# Designing a minibinder for a DUF1214 protein

The surface covered by this binder is built from strands, neighbouring loops and a short stretch of helix, with many aromatic side chains and some polar and charged ones. It belongs to a DUF1214 domain-containing protein from Pseudomonadota, and the sequence may represent just one domain.

Target: MVALADKDGHLLEAGKTYKVDVPAQMPVKQFWALTVYDRATFSFIYSDSNRTTLSSFDLDKLKKNADGSVTLYVGPNAPQGQESNWIPTSGKRPMPTMRFYGPTQAFNNKSFKMPDFEQVNP

Starting 87-residue minibinder: GTYTLTVKKAKYDKKKKTVTVTFTIEDEDGNTVTATAILKRMKRLPVYLSDPMTVEDDKGNTYLALIEMAGDPRDPNAEFSLLIRKQ

Modelled complex:
Amino acid sequence: MVALADKDGHLLEAGKTYKVDVPAQMPVKQFWALTVYDRATFSFIYSDSNRTTLSSFDLDKLKKNADGSVTLYVGPNAPQGQESNWIPTSGKRPMPTMRFYGPTQAFNNKSFKMPDFEQVNP
Amino acid sequence: GTYTLTVKKAKYDKKKKTVTVTFTIEDEDGNTVTATAILKRMKRLPVYLSDPMTVEDDKGNTYLALIEMAGDPRDPNAEFSLLIRKQ
Repeated sequence: MVALADKDGHLLEAGKTYKVDVPAQMPVKQFWALTVYDRATFSFIYSDSNRTTLSSFDLDKLKKNADGSVTLYVGPNAPQGQESNWIPTSGKRPMPTMRFYGPTQAFNNKSFKMPDFEQVNP
Repeated sequence: GTYTLTVKKAKYDKKKKTVTVTFTIEDEDGNTVTATAILKRMKRLPVYLSDPMTVEDDKGNTYLALIEMAGDPRDPNAEFSLLIRKQ
């Protein structure tokens, strides 16, 4: 499954900050990965951090919510205190994709629904 | 840890929609592994992804790795990224 839009089905806009909640119980045997591409070029977005992806491999470094979920941010600036959970967009139009590796039955039968992106103010 | 990816060779196959990549990964301690992966094009994006793969360095450490290329595979400035975890 690929999360390409916000809850209203709109594409994510340049210059705006969005969040997505990744549940503690993702339907994967191996790992999940959120990667953000430049929508105009389908290439990676250059940034000072060179961070294009956050994944379950980063869980030991991510800030976690009380229920074990993580909130990830996509935008031109990190929200205060959330740099570990942030993928920079450098002013580009973001094209976010969520990939599921080793998907379980909950993914395959579509009983799992990935939360939508939500615009926030950083 | 921090890992450095060096792409040594990339060969595009238009008929198969694949990029075959020979690469080296180096960790912070200087341990290295060289491997080859086949990156397959996603159905709806010009993005090429390997399957997750296990690689082993010369000291017997194992890693779960995935190599990605986004954009035009014929571009000499094609960009690659690495997703990796030491096991």

All structures here, and all gains, losses and ties, are estimated by computation rather than measured. Each candidate makes replacements in the incumbent, the best binder so far, and is compared with it.

## A70V + I84V

Problem: Binder A70 rests against target Y37, S43 and F44, while binder I84 only grazes target F57. What happens with valine at both strand positions?

Solution: Predicted affinity decreases sharply, and the candidate cannot be placed reliably. A branched side chain may crowd position 70, though I84V could also be responsible.

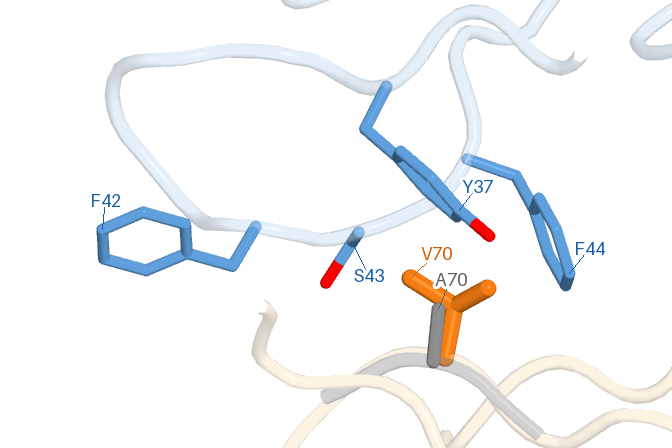
A70V laid onto the earlier pose near target Y37, F42, S43 and F44, with the old side chain gray, the new one orange and target residues blue. Here and below, any dashes link polar atoms that lie close in one sampled model; the description keeps to bonds found in a majority of the models.

## L66V + E79M

Problem: Binder L66, on a strand, touches target Y101. Loop residue E79 lies against target F44 and Y46, hydrogen-bonding to the latter. How do valine and methionine compare?

Solution: This candidate is predicted to bind better and becomes the incumbent. V66 reaches target F31 as well as Y101, and M79 keeps both aromatic neighbours without the hydrogen bond. Nonpolar packing may suit these rings, but the credit belongs to the pair.

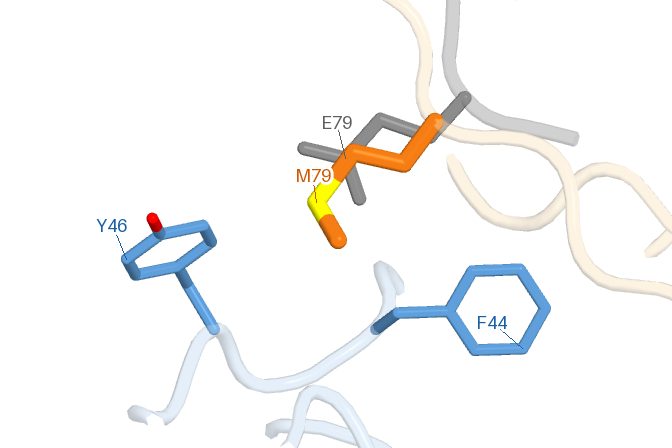
E79M beside target F44 and Y46.

## G1E + V66F

Problem: Binder G1 has only slight contact with target K61, and V66 meets target F31 and Y101. What do a terminal acid and a new ring do?

Solution: Together they are expected to hurt. E1 makes a backbone hydrogen bond to K61, and F66 touches both target rings. However, binder P52 loses Y101 and binder L64 loses F31, so the phenylalanine may be displacing its neighbours.

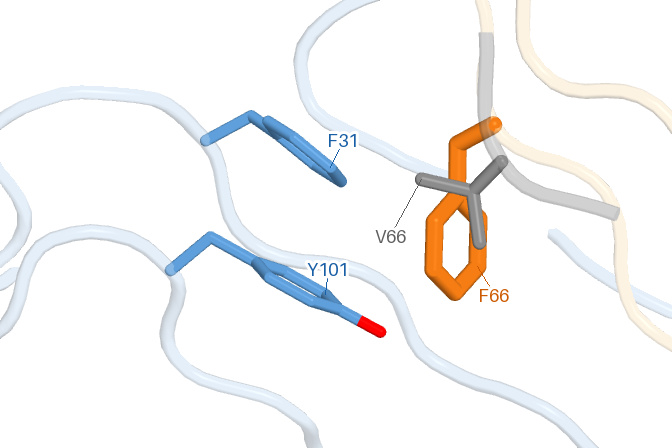
V66F with target F31 and Y101.

## E68F + I84L

Problem: Binder E68, on a strand, hydrogen-bonds to target Y37, lies against Y37 and F44, and forms a salt bridge with target R99. Binder I84 brushes target F57. How do phenylalanine and leucine fare?

Solution: The candidate is a far poorer predicted binder, with no dependable binding arrangement. Phenylalanine can supply neither of glutamate's polar bonds, a likely cause, although I84L is not tested separately.

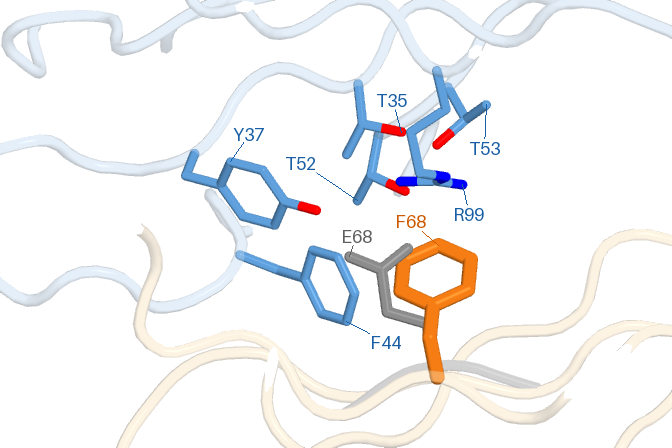
E68F laid onto the earlier pose among target T35, Y37, F44, T52, T53 and R99.

## T2D + P52V

Problem: Binder T2 has no lasting partner on the target, while P52 sits against target F31 and Y101. What follows from aspartate and valine at these loop positions?

Solution: Predicted affinity increases, making this the new incumbent. D2 forms a salt bridge with target K61, and V52 retains both rings. Binder M79 gains target N50 and binder N77 makes a backbone hydrogen bond to target Y46, although binder V66 loses both rings and L64 loses F31. The charge pair is a plausible contributor, but neither replacement is isolated.

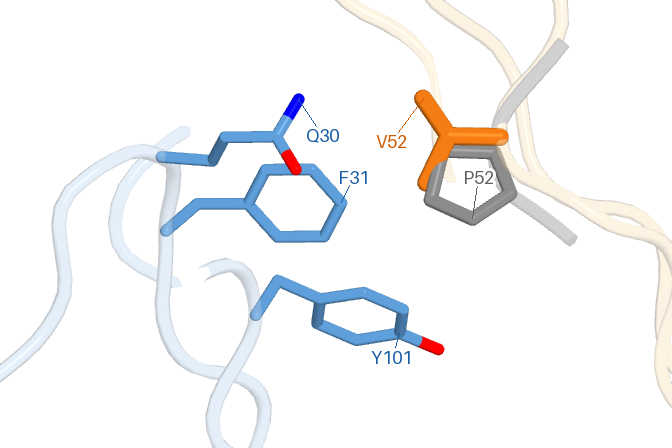
P52V near target Q30, F31 and Y101.

## L49M

Problem: Binder L49, on a strand, leans against target R99. What is the effect of methionine, which is similar in size but unbranched?

Solution: It is predicted to weaken binding greatly, and the modelled placement becomes uncertain. Leucine's shape may support the arginine that pairs with binder E68, though the contacts do not explain so large a loss.

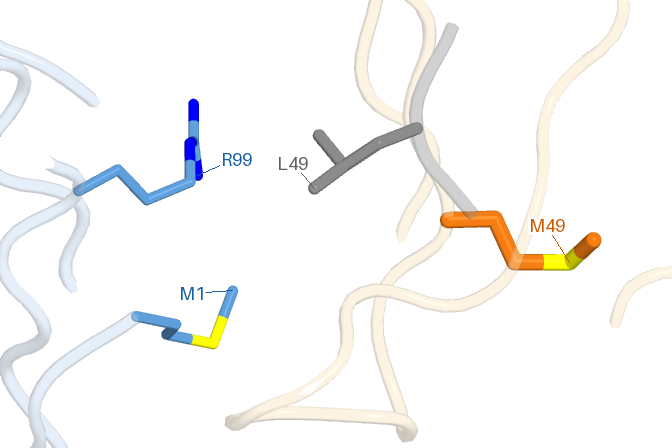
L49M laid onto the earlier pose near target M1 and R99.

## A70S + R85L

Problem: Binder A70 nestles among target Y37, S43 and F44, and strand residue R85 lies along target F57. What if the first becomes polar and the second nonpolar?

Solution: The candidate is predicted to bind worse, and it adopts a different pose. S70 makes no consistent contact, while L85 meets target M1, V2, A3 and T97. Either replacement could have unsettled the original arrangement.

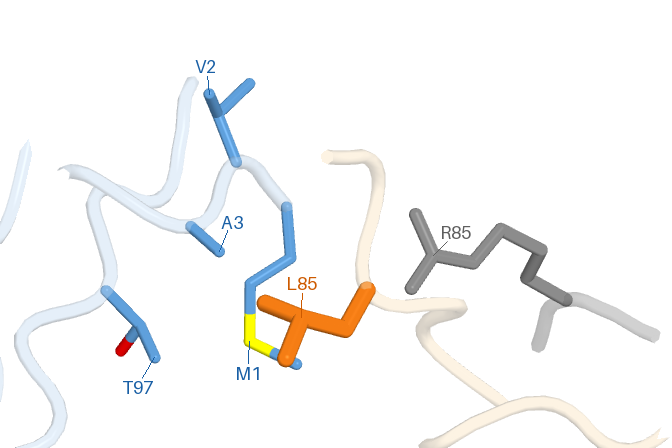
R85L near target M1, V2, A3 and T97, with the old binder laid onto the new pose.

## L64Q

Problem: In the incumbent, binder strand residue L64 only skims target F57. What does glutamine do here?

Solution: Predicted affinity decreases, even though Q64 makes fuller contact with F57. A polar amide may be a poorer neighbour for this ring than leucine, so more contact need not mean a better interface.

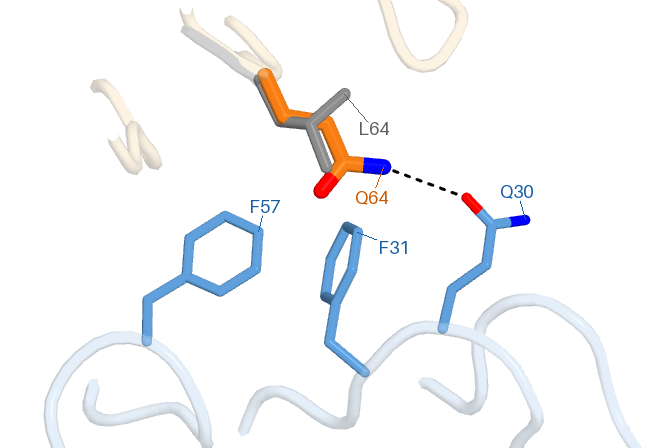
L64Q beside target Q30, F31 and F57.

## L49Y + A70D

Problem: Binder L49 contacts target R99, and A70 contacts target Y37, S43 and F44. How do tyrosine and aspartate perform in their places?

Solution: They are expected to hurt badly, and no trustworthy complex emerges. Tyrosine changes the shape at a position already sensitive to methionine, while aspartate may bury a charge among rings. Either could be enough.

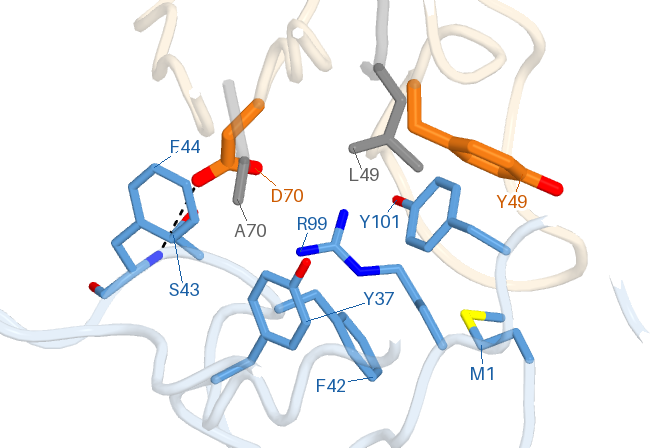
A70D and L49Y with target M1, Y37, F42, S43, F44, R99 and Y101.

## V52L

Problem: Binder V52 touches target F31 and Y101. What does the extra carbon of leucine change?

Solution: This is a poorer predicted binder. L52 keeps F31 but loses Y101. Some contacts appear elsewhere, including binder V66 with F31, but the salt bridge from binder D2 to target K61 disappears. The longer side chain may shift how the binder sits.

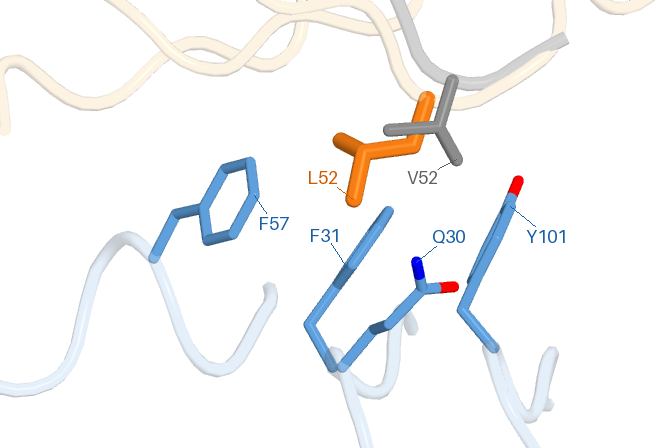
V52L near target Q30, F31, F57 and Y101.

## E68K + M79Q

Problem: Binder E68 bonds to target Y37 and R99, while M79 spans target F44, Y46 and N50. What comes of lysine and glutamine?

Solution: The pair is predicted to weaken binding severely, leaving the binder's position unresolved. Lysine would put a positive charge beside R99, probably turning attraction into repulsion. Glutamine's polarity may add to the cost.

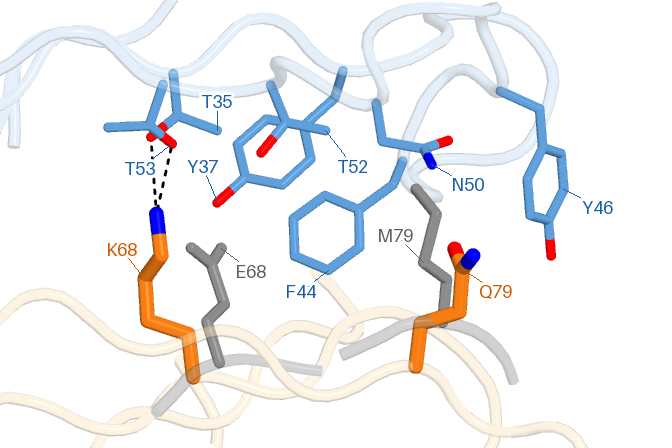
E68K and M79Q among target T35, Y37, F44, Y46, N50, T52 and T53.

## E68L + M69I

Problem: Besides its polar bonds, binder E68 presses against target Y37 and F44. Its strand neighbour M69 scarcely reaches F44. How do leucine and isoleucine compare?

Solution: Predicted affinity decreases steeply, with no reliable docking. As with phenylalanine, a nonpolar residue at 68 would leave Y37 and R99 without their bonding partner. The share due to M69I is unknown.

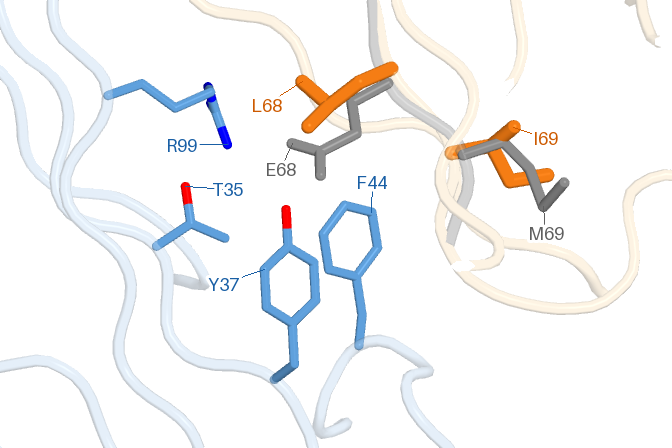
E68L and M69I near target T35, Y37, F44 and R99.

## A70Y + I84W

Problem: Binder A70 adjoins target Y37, S43 and F44, and I84 is at the fringe of target F57. What happens when both become aromatic?

Solution: The candidate is predicted to bind far worse and finds no convincing placement. Tyrosine may not fit the space that alanine occupies, and tryptophan could disturb the binder's own packing.

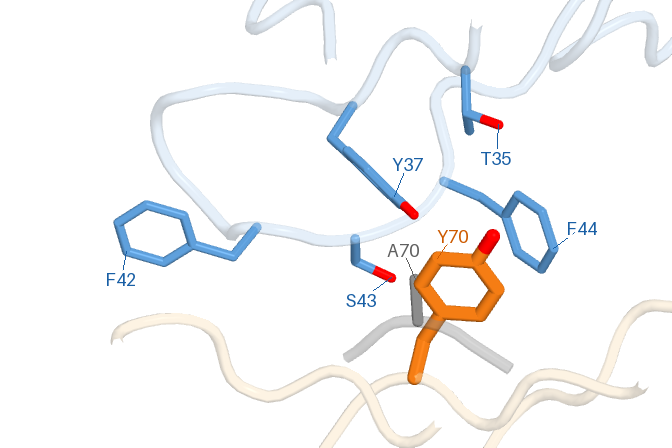
A70Y with target T35, Y37, F42, S43 and F44.

## L45M + G71W

Problem: Binder L45 touches target F42 and M95, while G71 lightly brushes target F42 and S43. What do methionine and tryptophan bring to these loop positions?

Solution: Predicted affinity is essentially unchanged, and the incumbent stays. M45 trades M95 for target Y37, and W71 finds no stable partner. Binder V66 regains target F31 and Y101 while binder A70 loses Y37 and S43, so gains and losses may cancel.

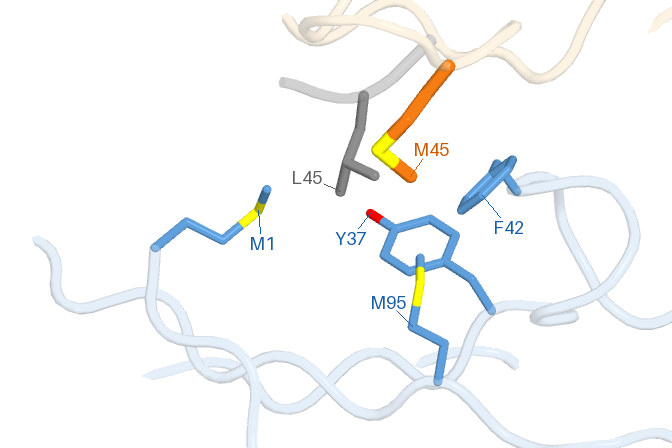
L45M near target M1, Y37, F42 and M95.

## L45T

Problem: Binder L45 still lies against target F42 and M95. What about the smaller, more polar threonine?

Solution: This replacement is expected to help, and the candidate becomes the incumbent. T45 keeps only F42, but binder V47 now also reaches F42, binder V66 meets target F31, and the backbones of binder A70 and target F44 form a hydrogen bond. Binder N77 loses its bond to target Y46. A shorter side chain may let the nearby strands settle closer.

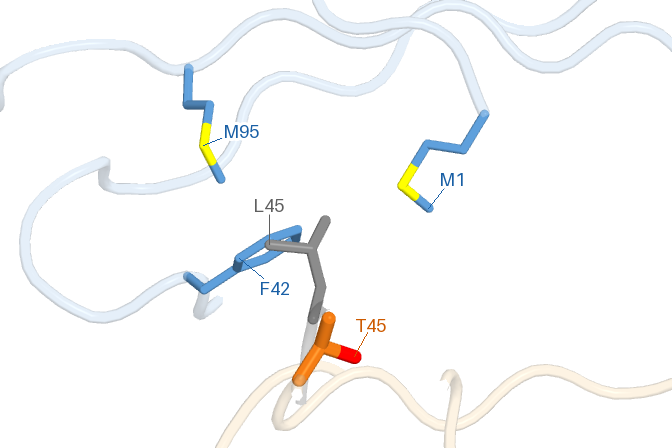
L45T near target M1, F42 and M95.

## D2T + M79E

Problem: Binder D2 pairs with target K61. Binder M79 now touches target F44, Y46, N50 and T52, with a backbone hydrogen bond to Y46. What if both revert to their starting residues?

Solution: Predicted affinity decreases greatly. T2 loses the salt bridge, and E79 keeps F44 and Y46, hydrogen-bonding to the latter, but gives up N50 and T52. The backbone bond between binder A70 and F44 also goes. Both reversions plausibly contribute.

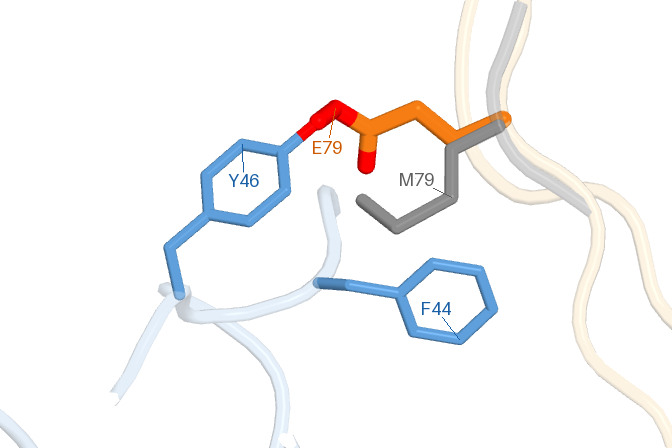
M79E beside target F44 and Y46, with the old binder laid onto the new pose.

## L64D + M79E

Problem: Binder L64 now rests on target F57, and M79 covers target F44, Y46, N50 and T52. How does an acid at each position fare?

Solution: This candidate is a much poorer predicted binder. D64 still touches F57, but binder L83 loses that ring, and E79 retains only Y46. The bonds from binder D2 to target K61 and from binder A70 to F44 vanish. Shielding charges from water beside aromatic rings is probably costly.

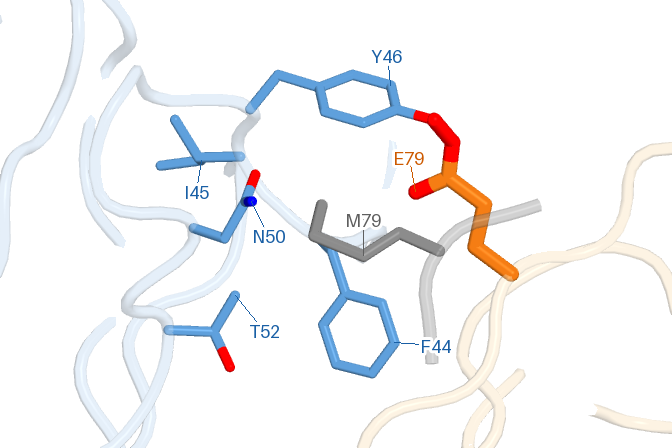
M79E among target F44, I45, Y46, N50 and T52.

## I84R

Problem: Binder I84 makes only glancing contact with target F57. What does arginine do on its own?

Solution: It is predicted to weaken binding substantially. R84 remains marginal to the interface, yet binder D2 loses target K61 and binder M42 loses target M1. Isoleucine may support the binder's fold, which is further reason not to blame positions 68 and 70 alone in earlier candidates that also changed 84.

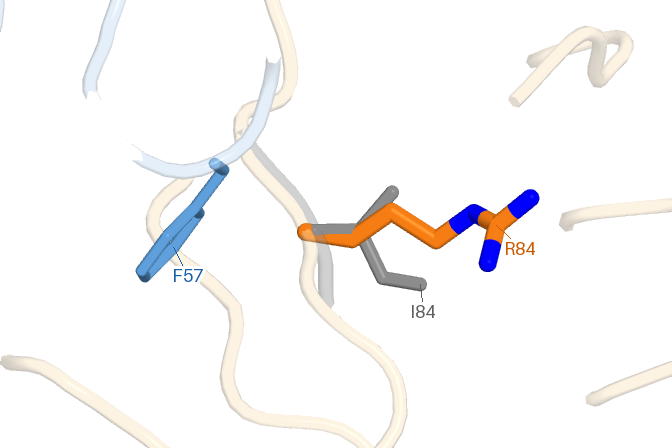
I84R near target F57.

## E68D

Problem: Binder E68 bonds to target Y37 and R99 and lies against Y37 and F44. What happens with the same charge on a shorter side chain?

Solution: The candidate is predicted to bind much worse. D68 keeps both polar bonds and the F44 contact but no longer packs against Y37. The links from binder D2 to target K61, V47 to target F42 and A70 to the F44 backbone are lost. Bonding over a shorter reach may pull the binder out of alignment.

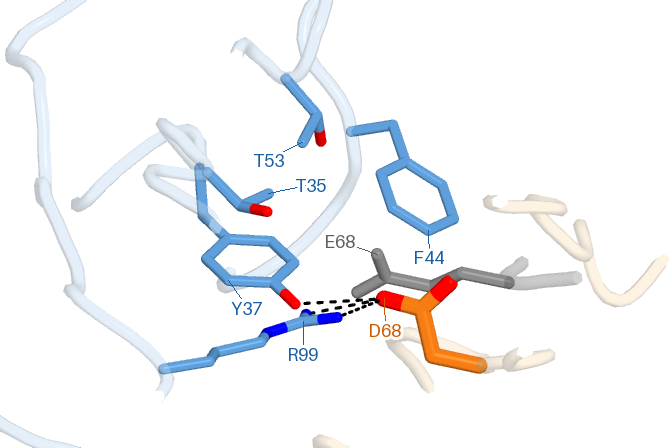
E68D among target T35, Y37, F44, T53 and R99.

## T2D + L45T + P52V + L66V + E79M

The best design overall is the L45T candidate, which carries these five replacements. It is predicted to bind far better than the start, with a confidently modelled interface.

Final minibinder: GDYTLTVKKAKYDKKKKTVTVTFTIEDEDGNTVTATAILKRMKRTPVYLSDVMTVEDDKGNTYLAVIEMAGDPRDPNAMFSLLIRKQ

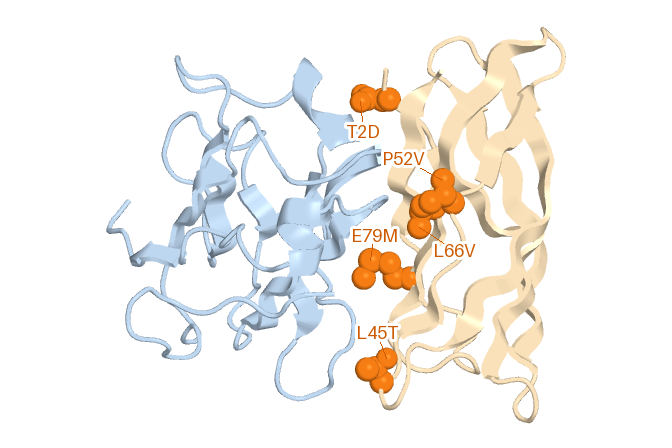
The final complex, with the target pale blue, the binder pale orange and side chains that differ from the start as orange spheres.

## What this target wants

At the centre, the predictions favor glutamate at binder position 68, with both the charge and the length to engage target Y37 and R99. They also favor leucine at 49 against R99 and alanine at 70 against target Y37, S43 and F44, although 70 is never changed alone.

Around that centre, the preferred side chains are mostly nonpolar: valine at binder 52 and 66 by target F31, leucine at 64 by target F57, and methionine at 79 across target F44 and Y46. Threonine at binder 45 suits target F42, and aspartate at 2 complements target K61. Of these, only 45, 52 and 64 are tested singly. Binder V47, S81, L83 and R85 add packing against the target's rings.

The predictions argue against shortening, neutralizing or reversing the charge of binder E68, adding bulk at 52, 66 or 70, and placing polar or charged side chains at 64 or 79. They also favor keeping binder I84, which appears to matter despite hardly meeting the target.